Engineer: The surface this nanobody covers is a helical stretch of antibiotic biosynthesis monooxygenase from a Gammaproteobacteria bacterium, along with the strands and loop beside it.

The target sequence is MIALLAKMSVVEGREAEFEAVMGELIASVRANEPGNKLYTLVKNDSGYTVMELYENQEALVAHGQSEHFRAAGPKFAGLLAGRPELQQFEVVA

The starting nanobody is QVQLAESGGGLVQAGGSLRLSCAASGRTDSIFQMGWFRQAPGKERDFVAGITLFLDFKYYADSVKGRFTITRDNYKNTLYLQMDSLKPEDTAVYYCKGYYYDSDTGETDAVWGQGTLVTVSS

Structure prediction before any mutation:
């Protein structure tokens, strides 16, 4: 099982728009990716993080190649203040 | 319009390394996702590695994971595939693919490069 954390920097004042785009993407992932076990947006004082779990490498590739993920890319235009920081993990327990 | 041009293919001994390049030109600021695919003789075009540009999210086919590395130079609009520990099974024509937003139609579209041949001898 593979875990991802994507730290995302959102343009100040565009948080509601970002959350709306993420909400649509999250719904699509949950509906169309049986190999995804978690896809959720969280936040704290440092900003937003997307938390993701995939059953295996095939599920991760399916996510990257999905139409709904591809369609979401342009919708983030103007909403991100910087390059997201992505970390990938092996699930040990 | 986006154009892609691959380079860096050639003949290499098993266990060796090659670095493929894919130079993007035209409306490159509209590109939001890129990837590498390969086609061995008599086979269908298979996914190798991909990257989403807005997240720098990288993903690999199982057959190349741990041996191949996809990277991007935003300054040069160039996608790379570092191929290490090459095997004869990696012999194929390698294609770069780009996905871009077409502002004229409001839809996403895709473009392929011409391909670059990689031959791995045993």
């Amino acid at each position: 099982m593979i875990a991802l954390l994507a730290k995302m920097s959102v343009v100040e004042g565009r948080e509601a728009e970002f959350e709306a785009v993420m909400g649509e993407l999250i719904a699509s992932v949950r509906a169309n990716e049986p190999g995804n076990k978690l896809y959720t947006l969280v936040k704290n004082d440092s900003g937003y993080t997307v938390m993701e779990l995939y059953e295996n490498q095939e599920a991760l590739v399916a996510h990257g190649q999905s139409e709904h993920f591809r369609a979401a890319g342009p919708k983030f235009a103007g909403l991100l203040a910087g390059r997201p920081e992505l970390q990938q993990f092996e699930v040990v327990a | 319009q986006v154009q892609l041009a691959e380079s860096g293919g050639g003949l290499v001994q098993a266990g060796g390394s090659l670095r493929l390049s894919c130079a993007a030109s035209g409306r490159t600021d509209s590109i939001f996702q890129m990837g590498w695919f390969r086609q061995a003789p008599g086979k269908e075009r298979d996914f190798v590695a991909g990257i989403t540009l807005f997240l720098d999210f990288k993903y690999y086919a199982d057959s190349v994971k741990g041996r191949f590395t996809i990277t991007r130079d935003n300054y040069k609009n160039t996608l790379y595939l570092q191929m290490d520990s090459l095997k004869p099974e990696d012999t194929a024509v390698y294609y770069c693919k780009g996905y871009y937003y077409d502002s004229d139609t409001g839809e996403t579209d895709a473009v392929w490069g011409q391909g670059t041949l990689v031959t791995v001898s045993s």

Numbering runs sequentially along each chain, with no antibody scheme. How do the two meet?

Analyst: The binder's CDR2 rests on largely hydrophobic target residues around Phe69. CDR1 and CDR3 reach the target's Arg70 and Pro74, while the framework meets its Gln57, Val61 and Gln65. All structures and outcomes here are computed, and no affinity is measured.

Engineer: The first trial changes the binder's Phe57 to Ser, Tyr59 to His and Tyr99 to Trp. What happens?

Analyst: It is predicted to diminish binding sharply. Phe57, in CDR2, sits against the target's Leu4, Leu60, His63, Phe69 and Leu86, a mostly greasy patch that small, polar serine probably covers poorly. Both tyrosines also supply hydrogen bonds. The variant has no reliable pose, so its new contacts are unknown.

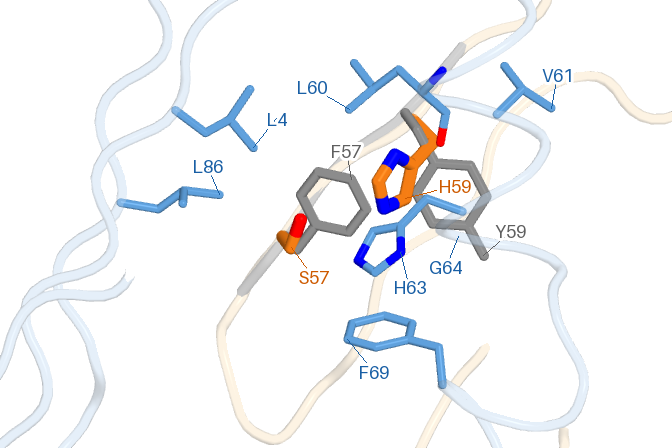
Phe57 to Ser and Tyr59 to His, laid onto the earlier pose near the target's Leu60, Gly64 and Phe69, with old side chains gray, new ones orange and target residues blue. In every panel, a dashed line is a polar contact in that particular model; only those that persist from model to model count as bonds in the text.

Engineer: What about Phe54 to Leu with Phe57 to Tyr?

Analyst: That is inferior by the score. Phe54, also in CDR2, lies against the target's Gly73 and Phe76. Leucine gives up its flat ring, and tyrosine brings a hydroxyl toward nonpolar neighbors. Either could cost something, but the placement is too uncertain to say.

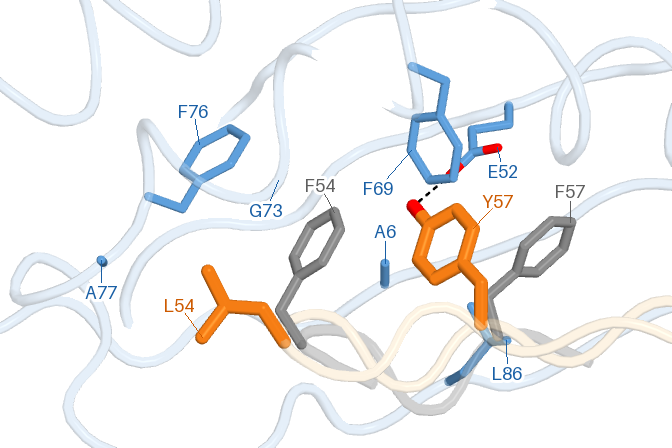
Phe57 to Tyr and Phe54 to Leu, with the target's Phe69, Gly73, Phe76 and Leu86.

Engineer: And Phe57 to Leu with Tyr101 to Lys?

Analyst: Predicted binding is greatly diminished, and no dependable pose emerges. Leucine keeps position 57 hydrophobic, while lysine replaces a CDR3 ring resting on the target's Pro74 with a flexible, charged chain. Neither swap can be blamed alone.

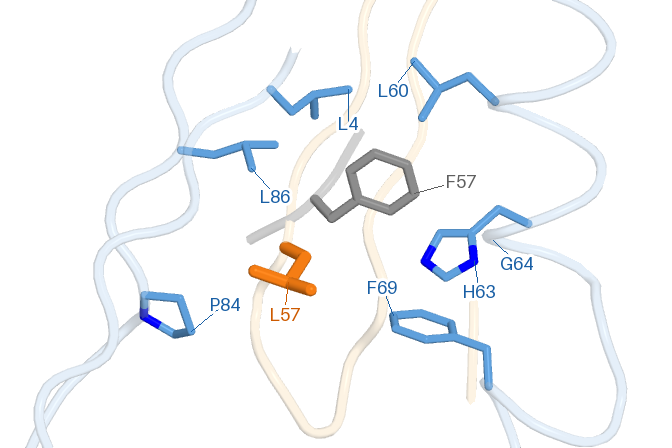
Phe57 to Leu, with the target's Leu4, Leu60, Phe69 and Leu86.

Engineer: Suppose Tyr59 goes to Met and Tyr101 to Asp.

Analyst: The pair is predicted to diminish binding. Tyr59, in CDR2, lies on the target's Gly64 and hydrogen-bonds to its backbone, which methionine's side chain cannot replicate. Aspartate offers Pro74 little nonpolar surface. Without a settled pose, both explanations are inferences.

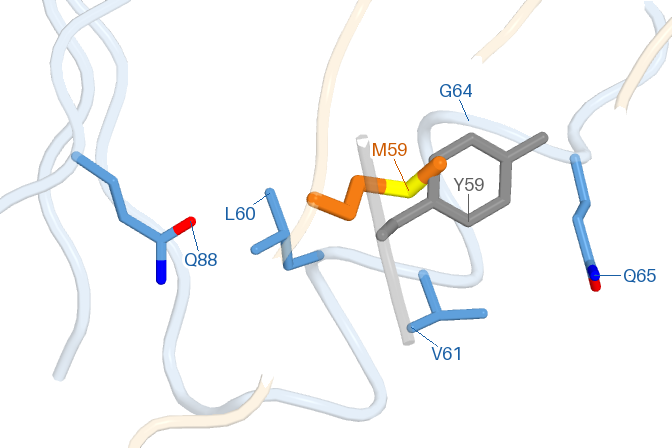
Tyr59 to Met, with the target's Val61, Gly64 and Gln65.

Engineer: How do Leu55 to Glu, Asp56 to Asn and Tyr99 to Ile fare?

Analyst: By the score, they are inferior. The binder's Leu55 touches the target's Met8, Phe69 and Pro84, likely poor company for a charge. Asparagine cannot keep Asp56's salt bridge to the target's Arg83, and isoleucine lacks Tyr99's hydroxyl for bonding to Arg70. Where this variant would sit is unclear.

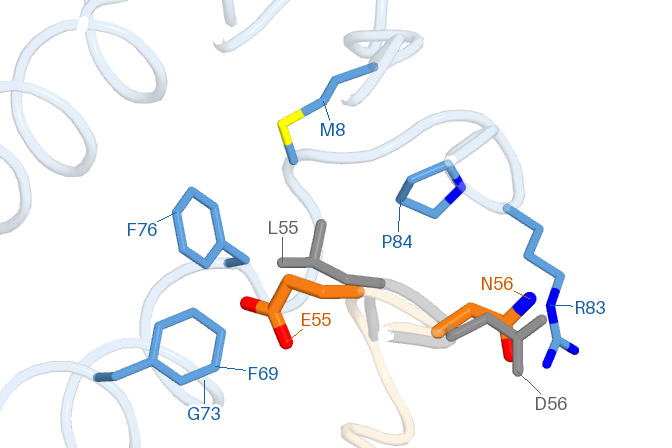
Leu55 to Glu and Asp56 to Asn, laid onto the earlier pose beside the target's Met8, Phe69, Arg83 and Pro84.

Engineer: Next come Thr52 to Ser, Phe54 to Tyr and Tyr59 to Leu.

Analyst: These are expected to diminish binding. Thr52 in CDR2 contacts the target's Phe69, and serine trims a methyl from it. Position 54 gains a hydroxyl, while position 59 loses the one available to Gly64. With no trustworthy pose, their effects stay entangled.

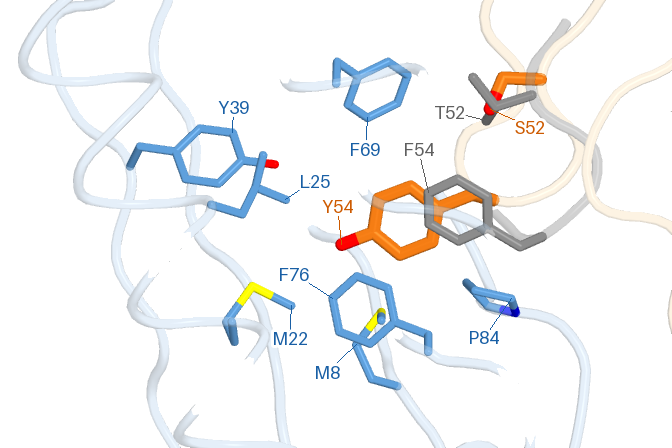
Phe54 to Tyr and Thr52 to Ser, with the target's Met22, Phe69 and Phe76.

Engineer: What do Phe32 to Trp, Phe57 to Arg and Tyr99 to Asp do?

Analyst: They make a design that is inferior by the score and cannot be placed reliably. Phe32, in CDR1, leans on the target's Arg70 and Pro74, where tryptophan needs more room. Arginine brings charge to the hydrophobic patch. Aspartate might pair with Arg70, but nothing shows that it does.

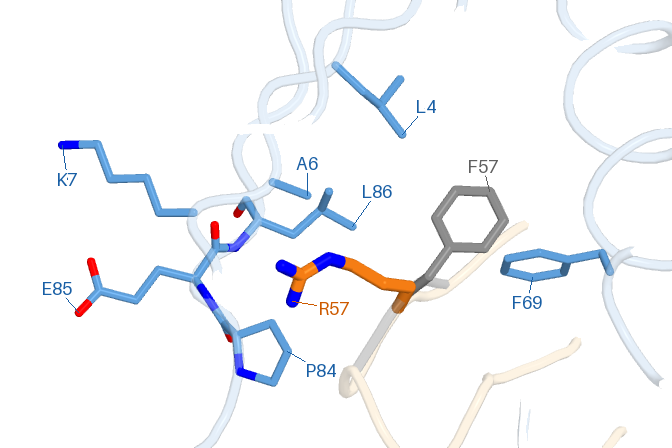
Phe57 to Arg, laid onto the earlier pose near the target's Leu4, Phe69 and Leu86.

Engineer: And Phe54 to Asn, Tyr59 to His and Tyr101 to Arg?

Analyst: Together they are predicted to diminish binding severely. The original rings cover the target's Gly73 and Phe76, Gly64, and Pro74, respectively. All three replacements are more polar, so lost nonpolar contact is plausible, though the pose is unresolved.

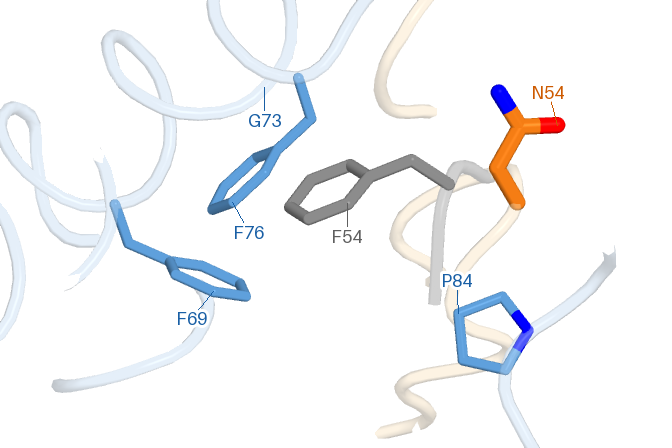
Phe54 to Asn, laid onto the earlier pose beside the target's Gly73 and Phe76.

Engineer: How about Phe57 to Arg with Tyr59 to Asn?

Analyst: That combination is inferior by the score, again without a firm placement. Arginine may be costly to bury near the target's leucines. Asparagine can hydrogen-bond, but may be too short to reach Gly64 as tyrosine does.

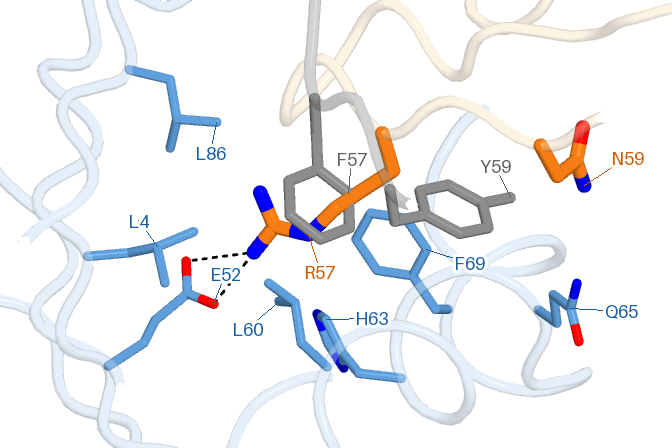
Phe57 to Arg and Tyr59 to Asn, with the target's Leu60, His63, Phe69 and Leu86.

Engineer: What comes of Phe54 to Asn with Leu55 to Met?

Analyst: Binding is predicted to diminish steeply. Methionine preserves hydrophobic character near the target's Met8, whereas asparagine removes the ring beside Phe76. Both trials containing Asn54 fall far, which casts suspicion on it, but neither isolates it or gives a usable pose.

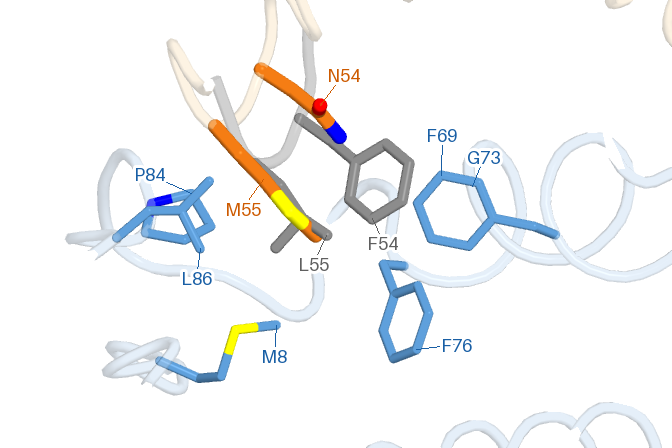
Leu55 to Met and Phe54 to Asn, with the target's Met8, Phe69, Phe76 and Pro84.

Engineer: And Gln33 to Tyr with Tyr59 to Gln?

Analyst: The score rates this inferior, so the starting design remains the current lead. Gln33 in CDR1 and Tyr59 both hydrogen-bond to the backbone of the target's Gly64. Exchanging them keeps the polar groups but changes their reach, which may spoil both bonds. The modelled pose is too doubtful to confirm that.

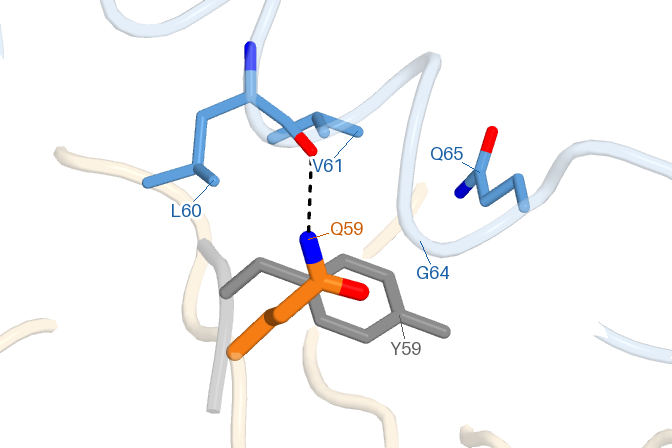
Tyr59 to Gln, with the target's Val61, Gly64 and Gln65.

Engineer: What about Phe32 to Gly with Leu55 to Met?

Analyst: This is predicted to boost binding, and both swaps enter the current lead. Gly32 makes no lasting target contact, and Met55 keeps only Pro84 from leucine's partners. Elsewhere, the binder's Gln33 gains a hydrogen bond to Arg70, its Leu53 backbone bonds to Arg83, and Phe54 reaches Pro84, while Asp56 loses its salt bridge. The interface seems to resettle, but the contacts do not reveal which swap helps.

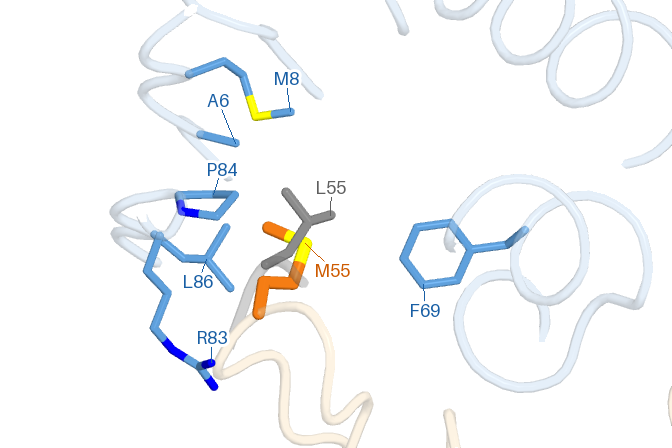
Leu55 to Met, with the target's Met8, Phe69, Arg83 and Pro84.

Engineer: From there, what do Gly32 to Phe and Phe57 to Leu do?

Analyst: They are inferior by the score, and neither is kept. Phe32 covers the target's Arg70, Gly73 and Pro74, while Leu57 holds Leu60, Phe69 and Leu86 but loses Leu4 and His63. The binder's Phe54 shifts from Pro84 to Phe69, and Met55 from Pro84 to Met8. Asp56's salt bridge returns as Leu53's bond disappears. These trades do not clearly explain the decline.

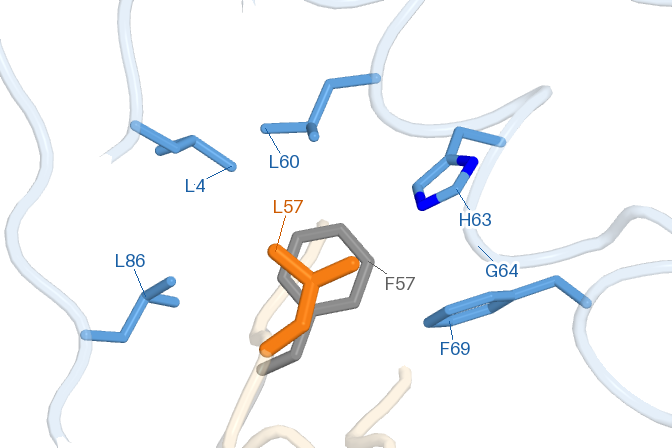
Phe57 to Leu, with the target's Leu4, Leu60, His63, Phe69 and Leu86.

Engineer: And Gln33 to Leu, Thr52 to Val and Tyr99 to Gln?

Analyst: Against the current lead, they are predicted to diminish binding heavily. Leucine cannot make Gln33's hydrogen bonds to the target's Gly64 and Arg70, and glutamine removes the ring resting on Arg70. Valine keeps threonine's branched shape beside Phe69 without its hydroxyl. No credible pose separates these effects.

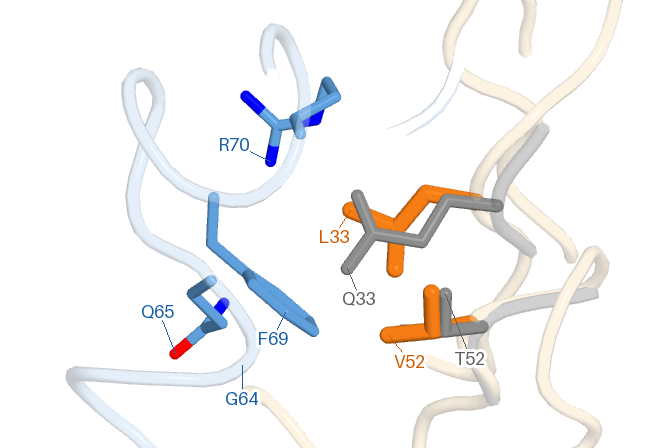
Gln33 to Leu and Thr52 to Val, laid onto the earlier pose near the target's Gly64, Phe69 and Arg70.

Engineer: What happens with Gly32 to Phe, Thr52 to Ala and Phe57 to Leu?

Analyst: The result is far superior by the score and becomes the current lead. Phe32 covers the target's Arg70, Gly73 and Pro74, Ala52 still touches Phe69, and Leu57 contacts Phe69 and Leu86. The binder's Phe54 moves from Pro84 to Phe69, Met55 gains Met8, and Asp56 meets Pro84. The bonds from Gln33 to Arg70 and from Leu53 to Arg83 disappear.

Only Ala52 distinguishes this from the inferior Phe32 and Leu57 variant, so it makes the difference in this background. Perhaps its small, nonpolar side chain lets CDR2 settle better around Phe69.

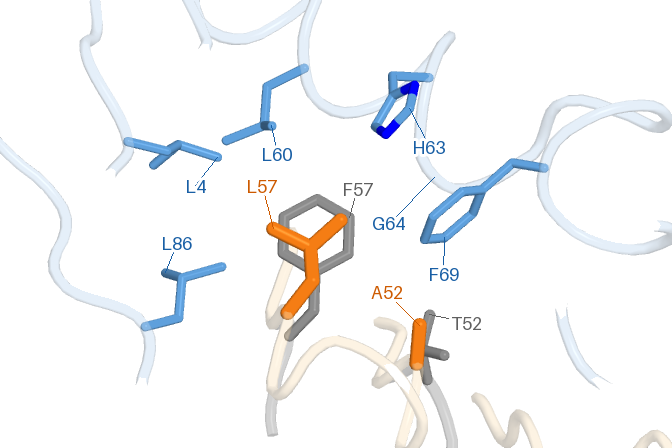
Phe57 to Leu and Thr52 to Ala, with the target's Leu60, Phe69 and Leu86.

Engineer: How about Phe32 to Tyr, Leu57 to Ile and Thr108 to Ile?

Analyst: Predicted binding is much diminished, and the current lead stands. Tyrosine adds a hydroxyl near the target's Arg70 and Pro74, and Ile57 branches closer to the backbone, possibly disturbing the fit against Phe69 and Leu86. Thr108 in CDR3 only grazes Pro74. The pose is uncertain, and so is the cause.

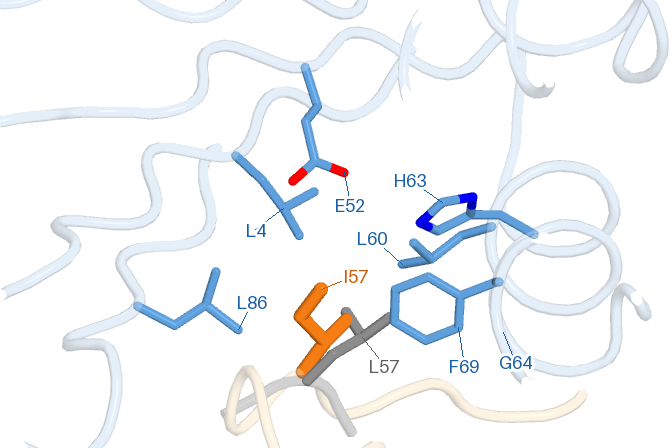
Leu57 to Ile, with the target's Leu60, Phe69 and Leu86.

Engineer: Which design is best overall?

Analyst: The one carrying Thr52 to Ala, Leu55 to Met and Phe57 to Leu, with Phe32 restored. It is far superior to the start by the score, and its interface is confidently predicted.

Its sequence is QVQLAESGGGLVQAGGSLRLSCAASGRTDSIFQMGWFRQAPGKERDFVAGIALFMDLKYYADSVKGRFTITRDNYKNTLYLQMDSLKPEDTAVYYCKGYYYDSDTGETDAVWGQGTLVTVSS

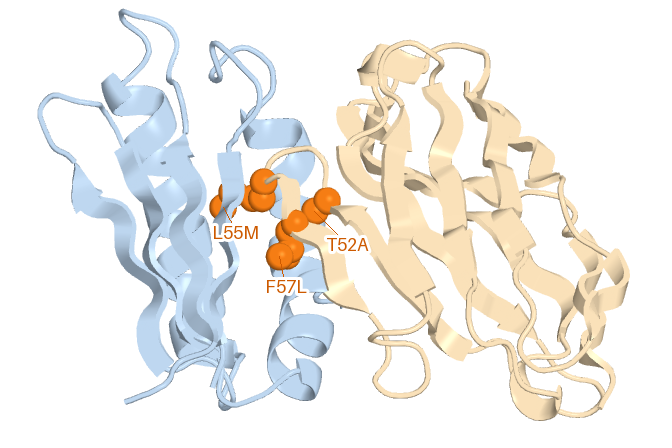
The whole final complex, with the target pale blue, the binder pale orange and side chains that differ from the start as orange spheres.

Engineer: So what does this target want from a binder?

Analyst: The predictions favor hydrophobic CDR2 side chains around the target's Phe69: small Ala52, aromatic Phe54 reaching Phe76, flexible Met55 reaching Met8 and Met22, and Leu57 beside Leu86. That leucine succeeds only alongside Ala52 in these trials.

Around this core, the favored binder keeps Gln33 and Tyr59 bonded to the backbone of the target's Gly64, Tyr99 bonded to Arg70, and the rings of Phe32 and Tyr101 on Pro74. In the framework, Phe47 covers Val61 and Gln65, while Lys65 and the Tyr60 backbone bond to Gln57. The salt bridge to Arg83 appears dispensable.

The predictions discourage polar or charged replacements at binder positions 54, 55, 57 and 101, and giving up Gln33, Tyr59 or Tyr99. Those warnings come from combined swaps, so each is tentative on its own.